Interviewer: What is the target, and where does the binder sit?

Designer: It is an MqsR family toxin from a type II toxin-antitoxin system in Bacillales. The binder, a nanobody, is modelled against a mostly helical site with both hydrophobic and polar side chains. Every structure and outcome here comes from prediction, and none is measured.

Interviewer: The target sequence is: MSLSLQQQLLEFVKKDQVKKFLDRLRKLDVTFTFDREDESRNRDTMTKLGLMETKEVYDIIRILEYTDYSSGPEENTSPYAPKFFKDGEVWKFGKVVKGLVELEVYIKVCFKEHKGKGYTACISFHEPHSKINYPLK

The starting nanobody, numbered sequentially rather than by an antibody scheme, is: QVQLQESGGGLVQPGGSLRLSCAASGSDFDFYYEGWYRQAPGKQRELVAAILSDGKLLYADSVKGRFTISRDNAKNTVYLQMNSLKPEDTAVYYCTAKLIDDDRQYWGQGTQVTVSS

How do they meet?

Designer: Binder Y33, L47 and L58 cover a patch formed by target L5, L9 and V13, while binder L52 and D54 lie against target F12. Binder Y32 spans target V13, D16 and Q17. Binder Y37 and D103 hydrogen-bond to target Q6 and Q17, respectively. Each step makes swaps in the binder and is compared with the baseline, the best design so far.

Interviewer: What happens with L52M and L58Y?

Designer: The pair is predicted to be damaging. These CDR2 leucines cover target F12, L5 and L9, and the variant has no reliable placement. Flexible methionine and bulky tyrosine may fit that surface less neatly.

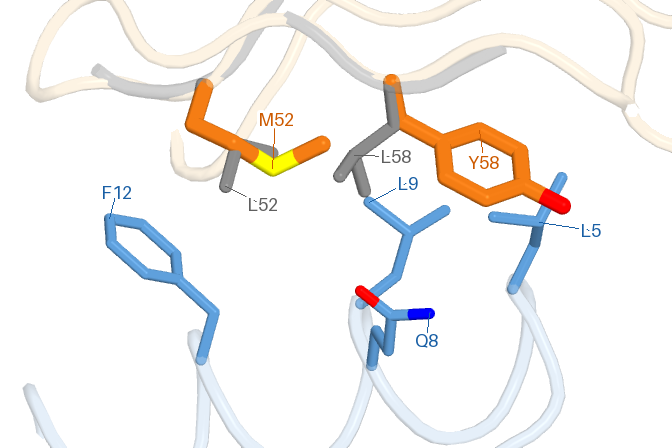
Binder L52M and L58Y overlaid on the earlier pose near target L5, L9 and F12, with old side chains gray, new ones orange and target residues blue. Here and below, any dashes link polar atoms that lie close in one sampled model; the text goes by what most predictions agree on, which may be fewer bonds.

Interviewer: And Y33L with S53K?

Designer: This step is predicted to be damaging. Binder Y33 in CDR1 rests on target L9 and V13, while S53 in CDR2 grazes target F12. The new pose is uncertain, perhaps through losing the ring or adding a long, charged side chain.

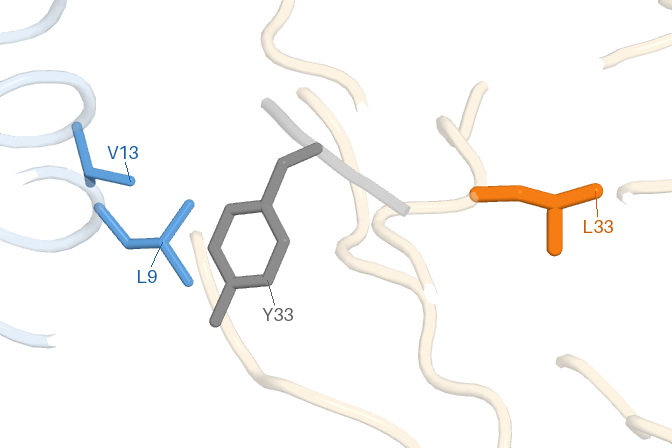
Binder Y33L overlaid on the earlier pose beside target L9 and V13.

Interviewer: What about Y59L and D103R?

Designer: These are predicted to be advantageous, and both enter the baseline. In CDR3, position 103 trades its hydrogen bond to target Q17 for a salt bridge with target E89, and framework Y37 settles against target Q6. Position 59 in CDR2 only brushes target L5 either way. The charge pairing seems the likelier cause, though neither swap is isolated.

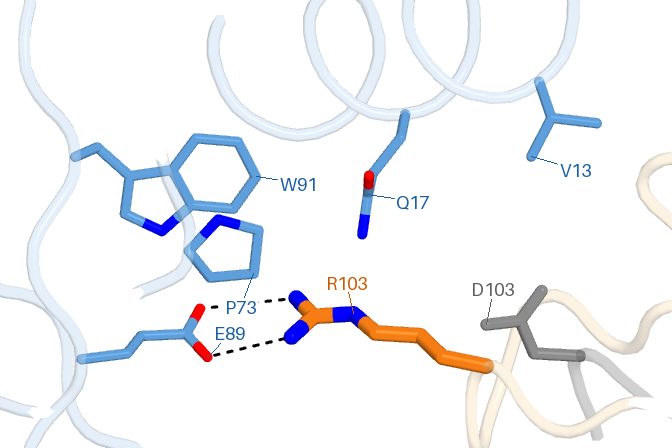
Binder D103R with target Q17, P73, E89 and W91.

Interviewer: How do K56N and I100N fare?

Designer: They are predicted to be advantageous and are carried forward. Position 56 in CDR2 has no lasting target contact before or after, and position 100 in CDR3 stays against target K20. Binder D30 in CDR1 gains a salt bridge to that lysine. A polar neighbour may suit K20 better than isoleucine does, but the result belongs to the pair.

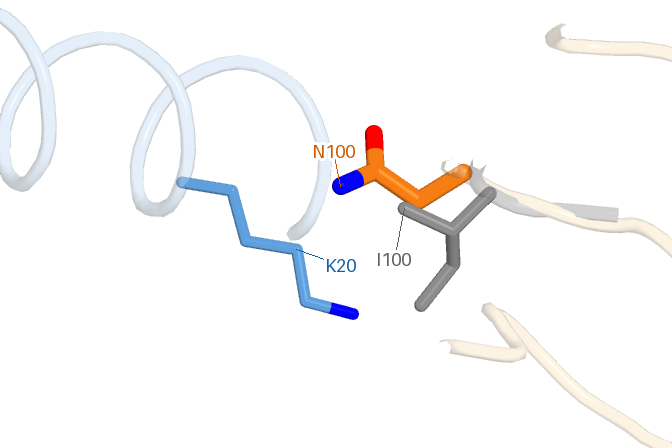
Binder I100N beside target K20.

Interviewer: What do L59Y and R103D do?

Designer: Restoring these starting residues is predicted to be severely damaging, and no dependable pose emerges. Binder L59 hardly reaches target L5, whereas R103 pairs with target E89. Returning a negative charge near that glutamate is a plausible cause.

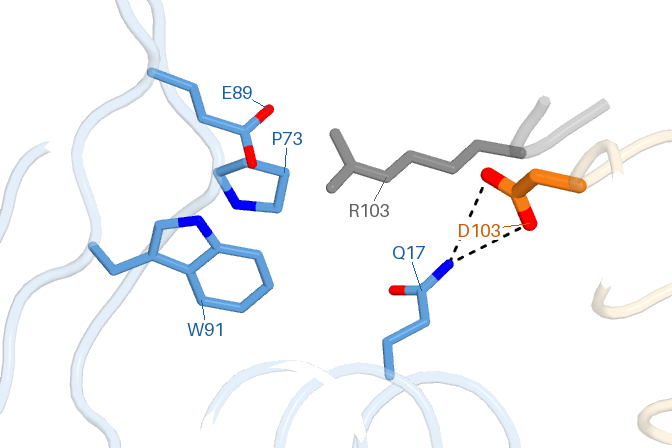
Binder R103D with target Q17, P73, E89 and W91.

Interviewer: And Y32W with S53D?

Designer: The prediction is that they are very damaging. Binder Y32 in CDR1 lies across target V13, D16 and Q17, and in this baseline S53 hydrogen-bonds to target D16. The variant's placement is unclear, but tryptophan could crowd the helix and aspartate could repel D16.

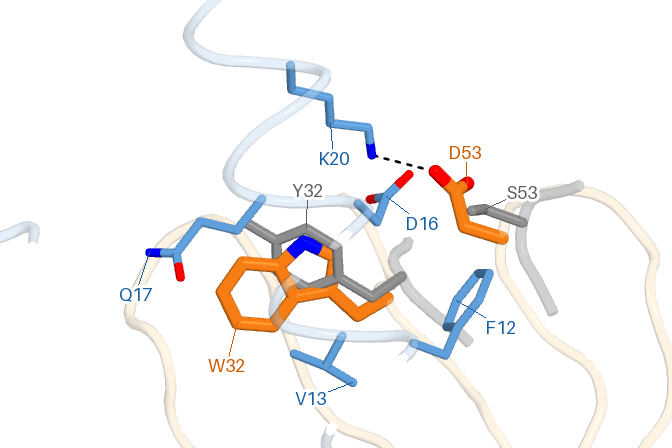
Binder Y32W and S53D with target V13, D16 and Q17.

Interviewer: What comes of Y32F and N100T?

Designer: Together they are predicted to be damaging. Binder F32 still covers target V13, D16 and Q17, and T100 still meets target K20, but binder D30 loses its salt bridge to K20. That loss may matter, as may removing tyrosine's hydroxyl from polar surroundings.

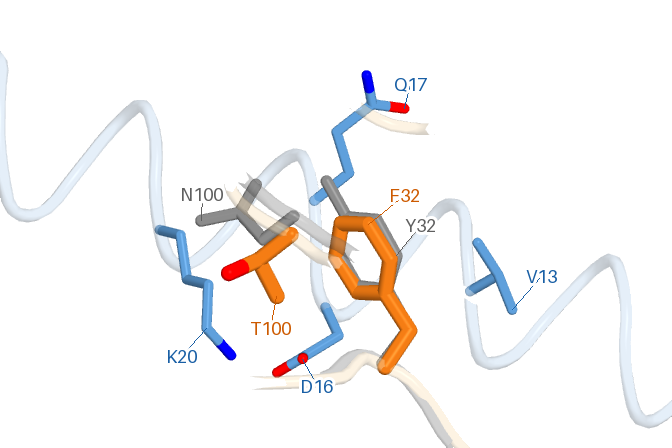
Binder Y32F and N100T with target V13, D16, Q17 and K20.

Interviewer: How about D30H and A50G?

Designer: This combination is predicted to be strongly damaging, with no trustworthy pose. Histidine removes the negative charge that pairs with target K20. Binder A50 only skims target L9, though glycine there might loosen CDR2.

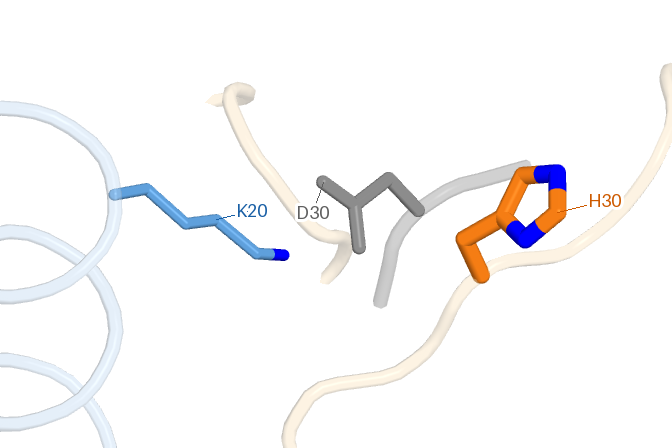
Binder D30H beside target K20.

Interviewer: And D30V with R103L?

Designer: These swaps are predicted to be highly damaging. They put hydrophobic side chains in place of the charged partners of target K20 and E89, and the binder cannot be placed reliably. Neither replacement can form a salt bridge, which may explain the result.

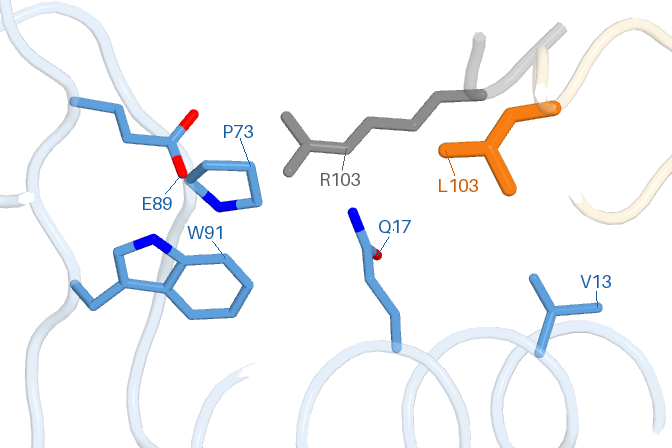
Binder R103L with target P73, E89 and W91.

Interviewer: What happens with F31W and L52T?

Designer: The step is predicted to be severely damaging and leaves the pose unresolved. Binder F31 in CDR1 hydrogen-bonds to target K20 through its backbone, which a larger ring might shift. Threonine is shorter and more polar than leucine, so it probably covers target F12 less well.

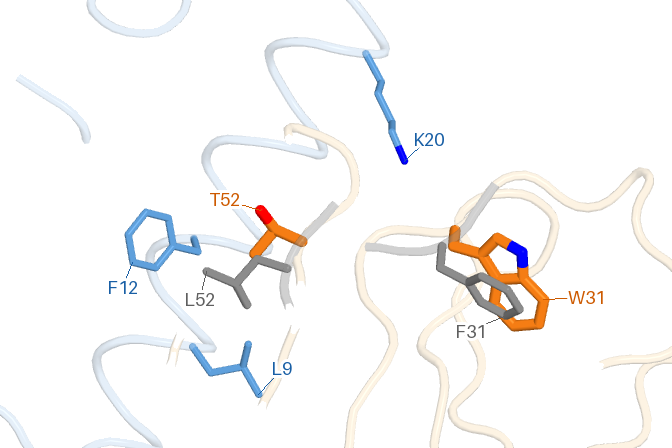
Binder F31W and L52T with target L9, F12 and K20.

Interviewer: What about Y33D and S53N?

Designer: They are predicted to be very damaging, and no clear pose forms. Aspartate would put a charge where binder Y33 covers hydrophobic target L9 and V13, and burying an unpaired charge is usually costly. Asparagine might also alter the hydrogen bond to target D16.

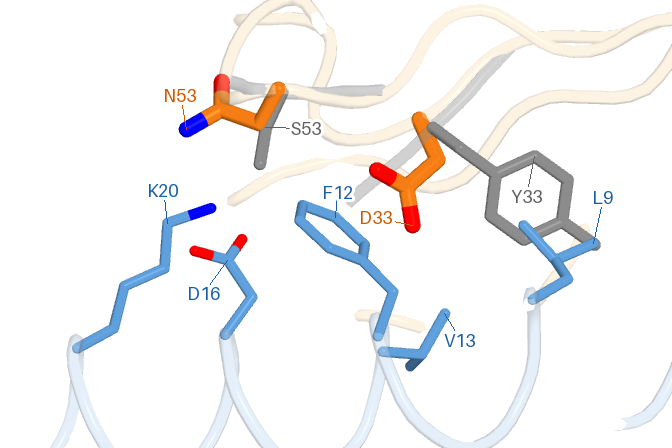
Binder Y33D and S53N overlaid on the earlier pose near target L9, V13 and D16.

Interviewer: And S53N alongside Y32R?

Designer: That pairing is predicted to be strongly damaging. Binder R32 keeps tyrosine's contacts and adds a salt bridge to target D16, N53 retains the hydrogen bond to D16, and binder L58 gains contact with target Q8. However, binder D30 and R103 lose their bridges to target K20 and E89. An attractive local pairing may come at a greater cost elsewhere.

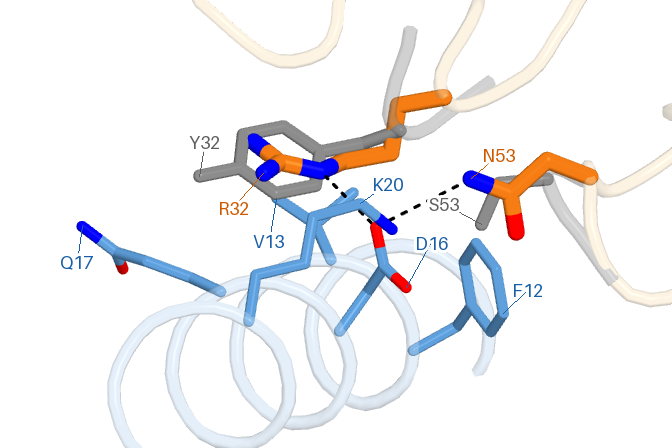
Binder Y32R and S53N with target V13, D16, Q17 and K20.

Interviewer: How do Y33S and L58I fare?

Designer: The predicted effect is highly damaging, with the binder's position left in doubt. Serine is probably too small to cover target L9 and V13 as tyrosine does. Isoleucine remains hydrophobic, but branches nearer the backbone and may fit target L5 and L9 differently.

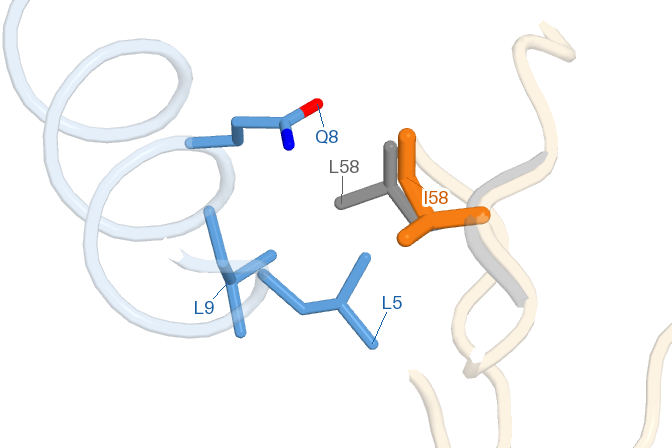
Binder L58I overlaid on the earlier pose near target L5, Q8 and L9.

Interviewer: What do L52V and S53G do?

Designer: Shrinking both is predicted to be severely damaging. Valine has less reach toward target F12, and glycine lacks serine's hydroxyl as a partner for target D16. Without a dependable pose, these explanations remain inferences.

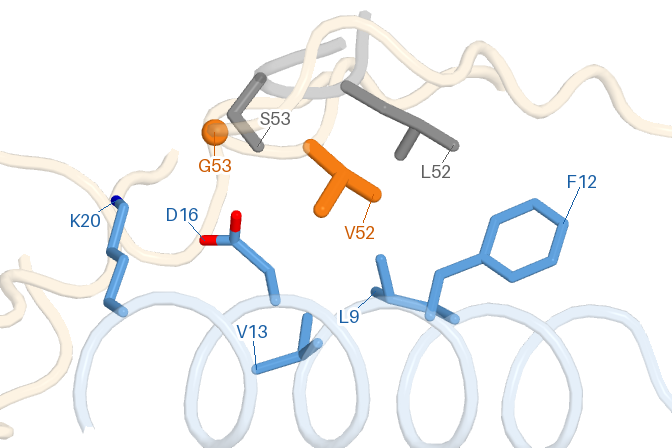
Binder L52V and S53G with target F12 and D16.

Interviewer: And L52I with D54P?

Designer: These are predicted to be very damaging, and the complex has no settled arrangement. Both original residues rest against target F12. Isoleucine changes the shape of that contact, while proline restricts the backbone and could distort the CDR2 turn.

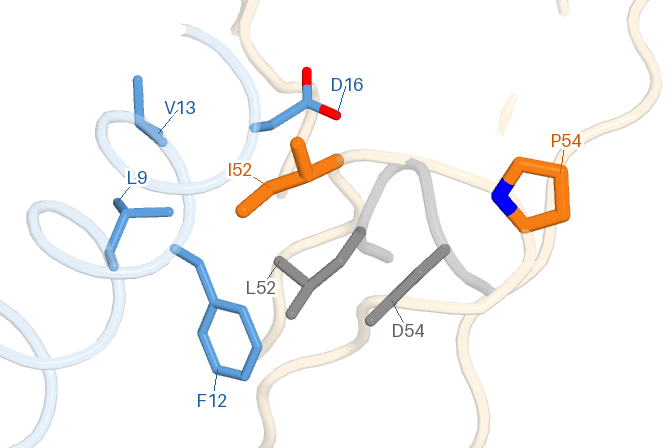
Binder L52I and D54P with target L9, F12, V13 and D16.

Interviewer: What comes of F31M and S53I?

Designer: The pair is predicted to be strongly damaging and yields no convincing placement. Isoleucine's side chain cannot hydrogen-bond to target D16. Methionine could in principle keep the backbone bond to target K20, but its effect cannot be separated.

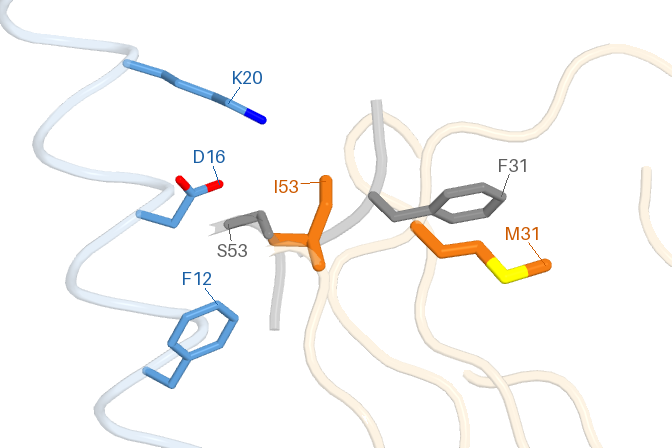
Binder F31M and S53I with target F12, D16 and K20.

Interviewer: How about F31L and D101S?

Designer: This step is predicted to be advantageous, so both swaps join the baseline. Binder L31 gives up the backbone bond to target K20 and only grazes target D16 and K20. Position 101 in CDR3 has no persistent target contact in either form. The contacts do not explain the gain.

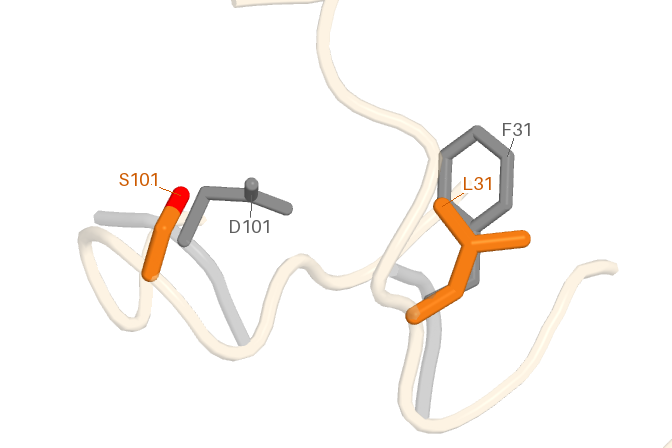
Binder swaps F31L and D101S in close-up.

Interviewer: And L31F with D102N?

Designer: They are predicted to be damaging, so the baseline stays. The restored F31 brushes target K20 without regaining its hydrogen bond, and position 102 in CDR3 makes no stable contact either way. Binder Y37 gains packing against target Q6, so the contacts offer no clear reason.

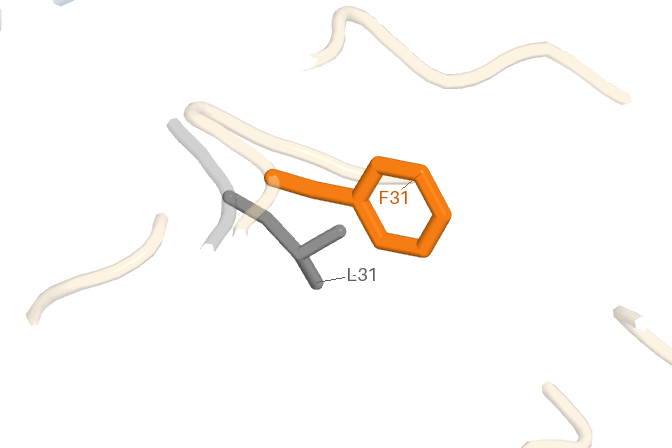
Binder swap L31F in close-up.

Interviewer: Which design comes out best overall?

Designer: The one carrying F31L, K56N, Y59L, I100N, D101S and D103R. It is predicted to be far better than the start, with moderate confidence in its interface.

Its sequence is: QVQLQESGGGLVQPGGSLRLSCAASGSDFDLYYEGWYRQAPGKQRELVAAILSDGNLLLADSVKGRFTISRDNAKNTVYLQMNSLKPEDTAVYYCTAKLNSDRRQYWGQGTQVTVSS

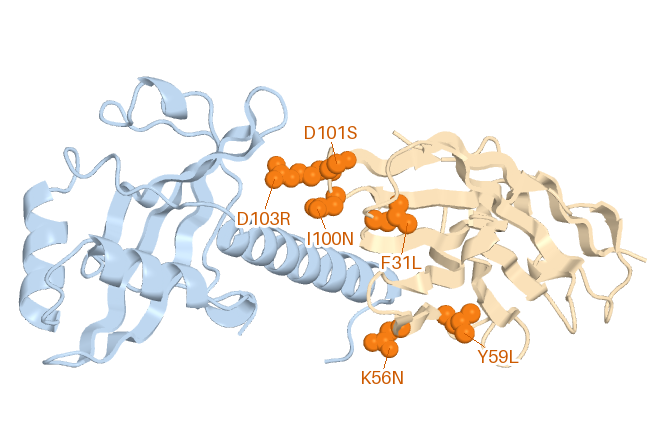
The whole final complex, with the target pale blue, the binder pale orange and side chains that differ from the start as orange spheres.

Interviewer: What does this target want from a binder?

Designer: The predictions favor aromatic and leucine side chains over the helix: binder Y32 on target V13, D16 and Q17, binder Y33 on target L9 and V13, binder L52 on target F12, and binder L58 on target L5 and L9. Binder L47, D54 and K98 add packing, and Y37 hydrogen-bonds to target Q6.

Around that core, they favor small, polar S53 for target D16, polar N100 beside target K20, and positive R103, which pairs with target E89 and rests on target P73. Acidic binder D30 also seems worth keeping, although its bridge to K20 is not among the final design's main contacts.

They disfavor replacing either interface tyrosine in CDR1, reshaping binder L52 or L58 even conservatively, introducing glycine or proline into CDR2, and removing the positive charge facing target E89. Because the swaps come in pairs, each preference for a single position remains an inference.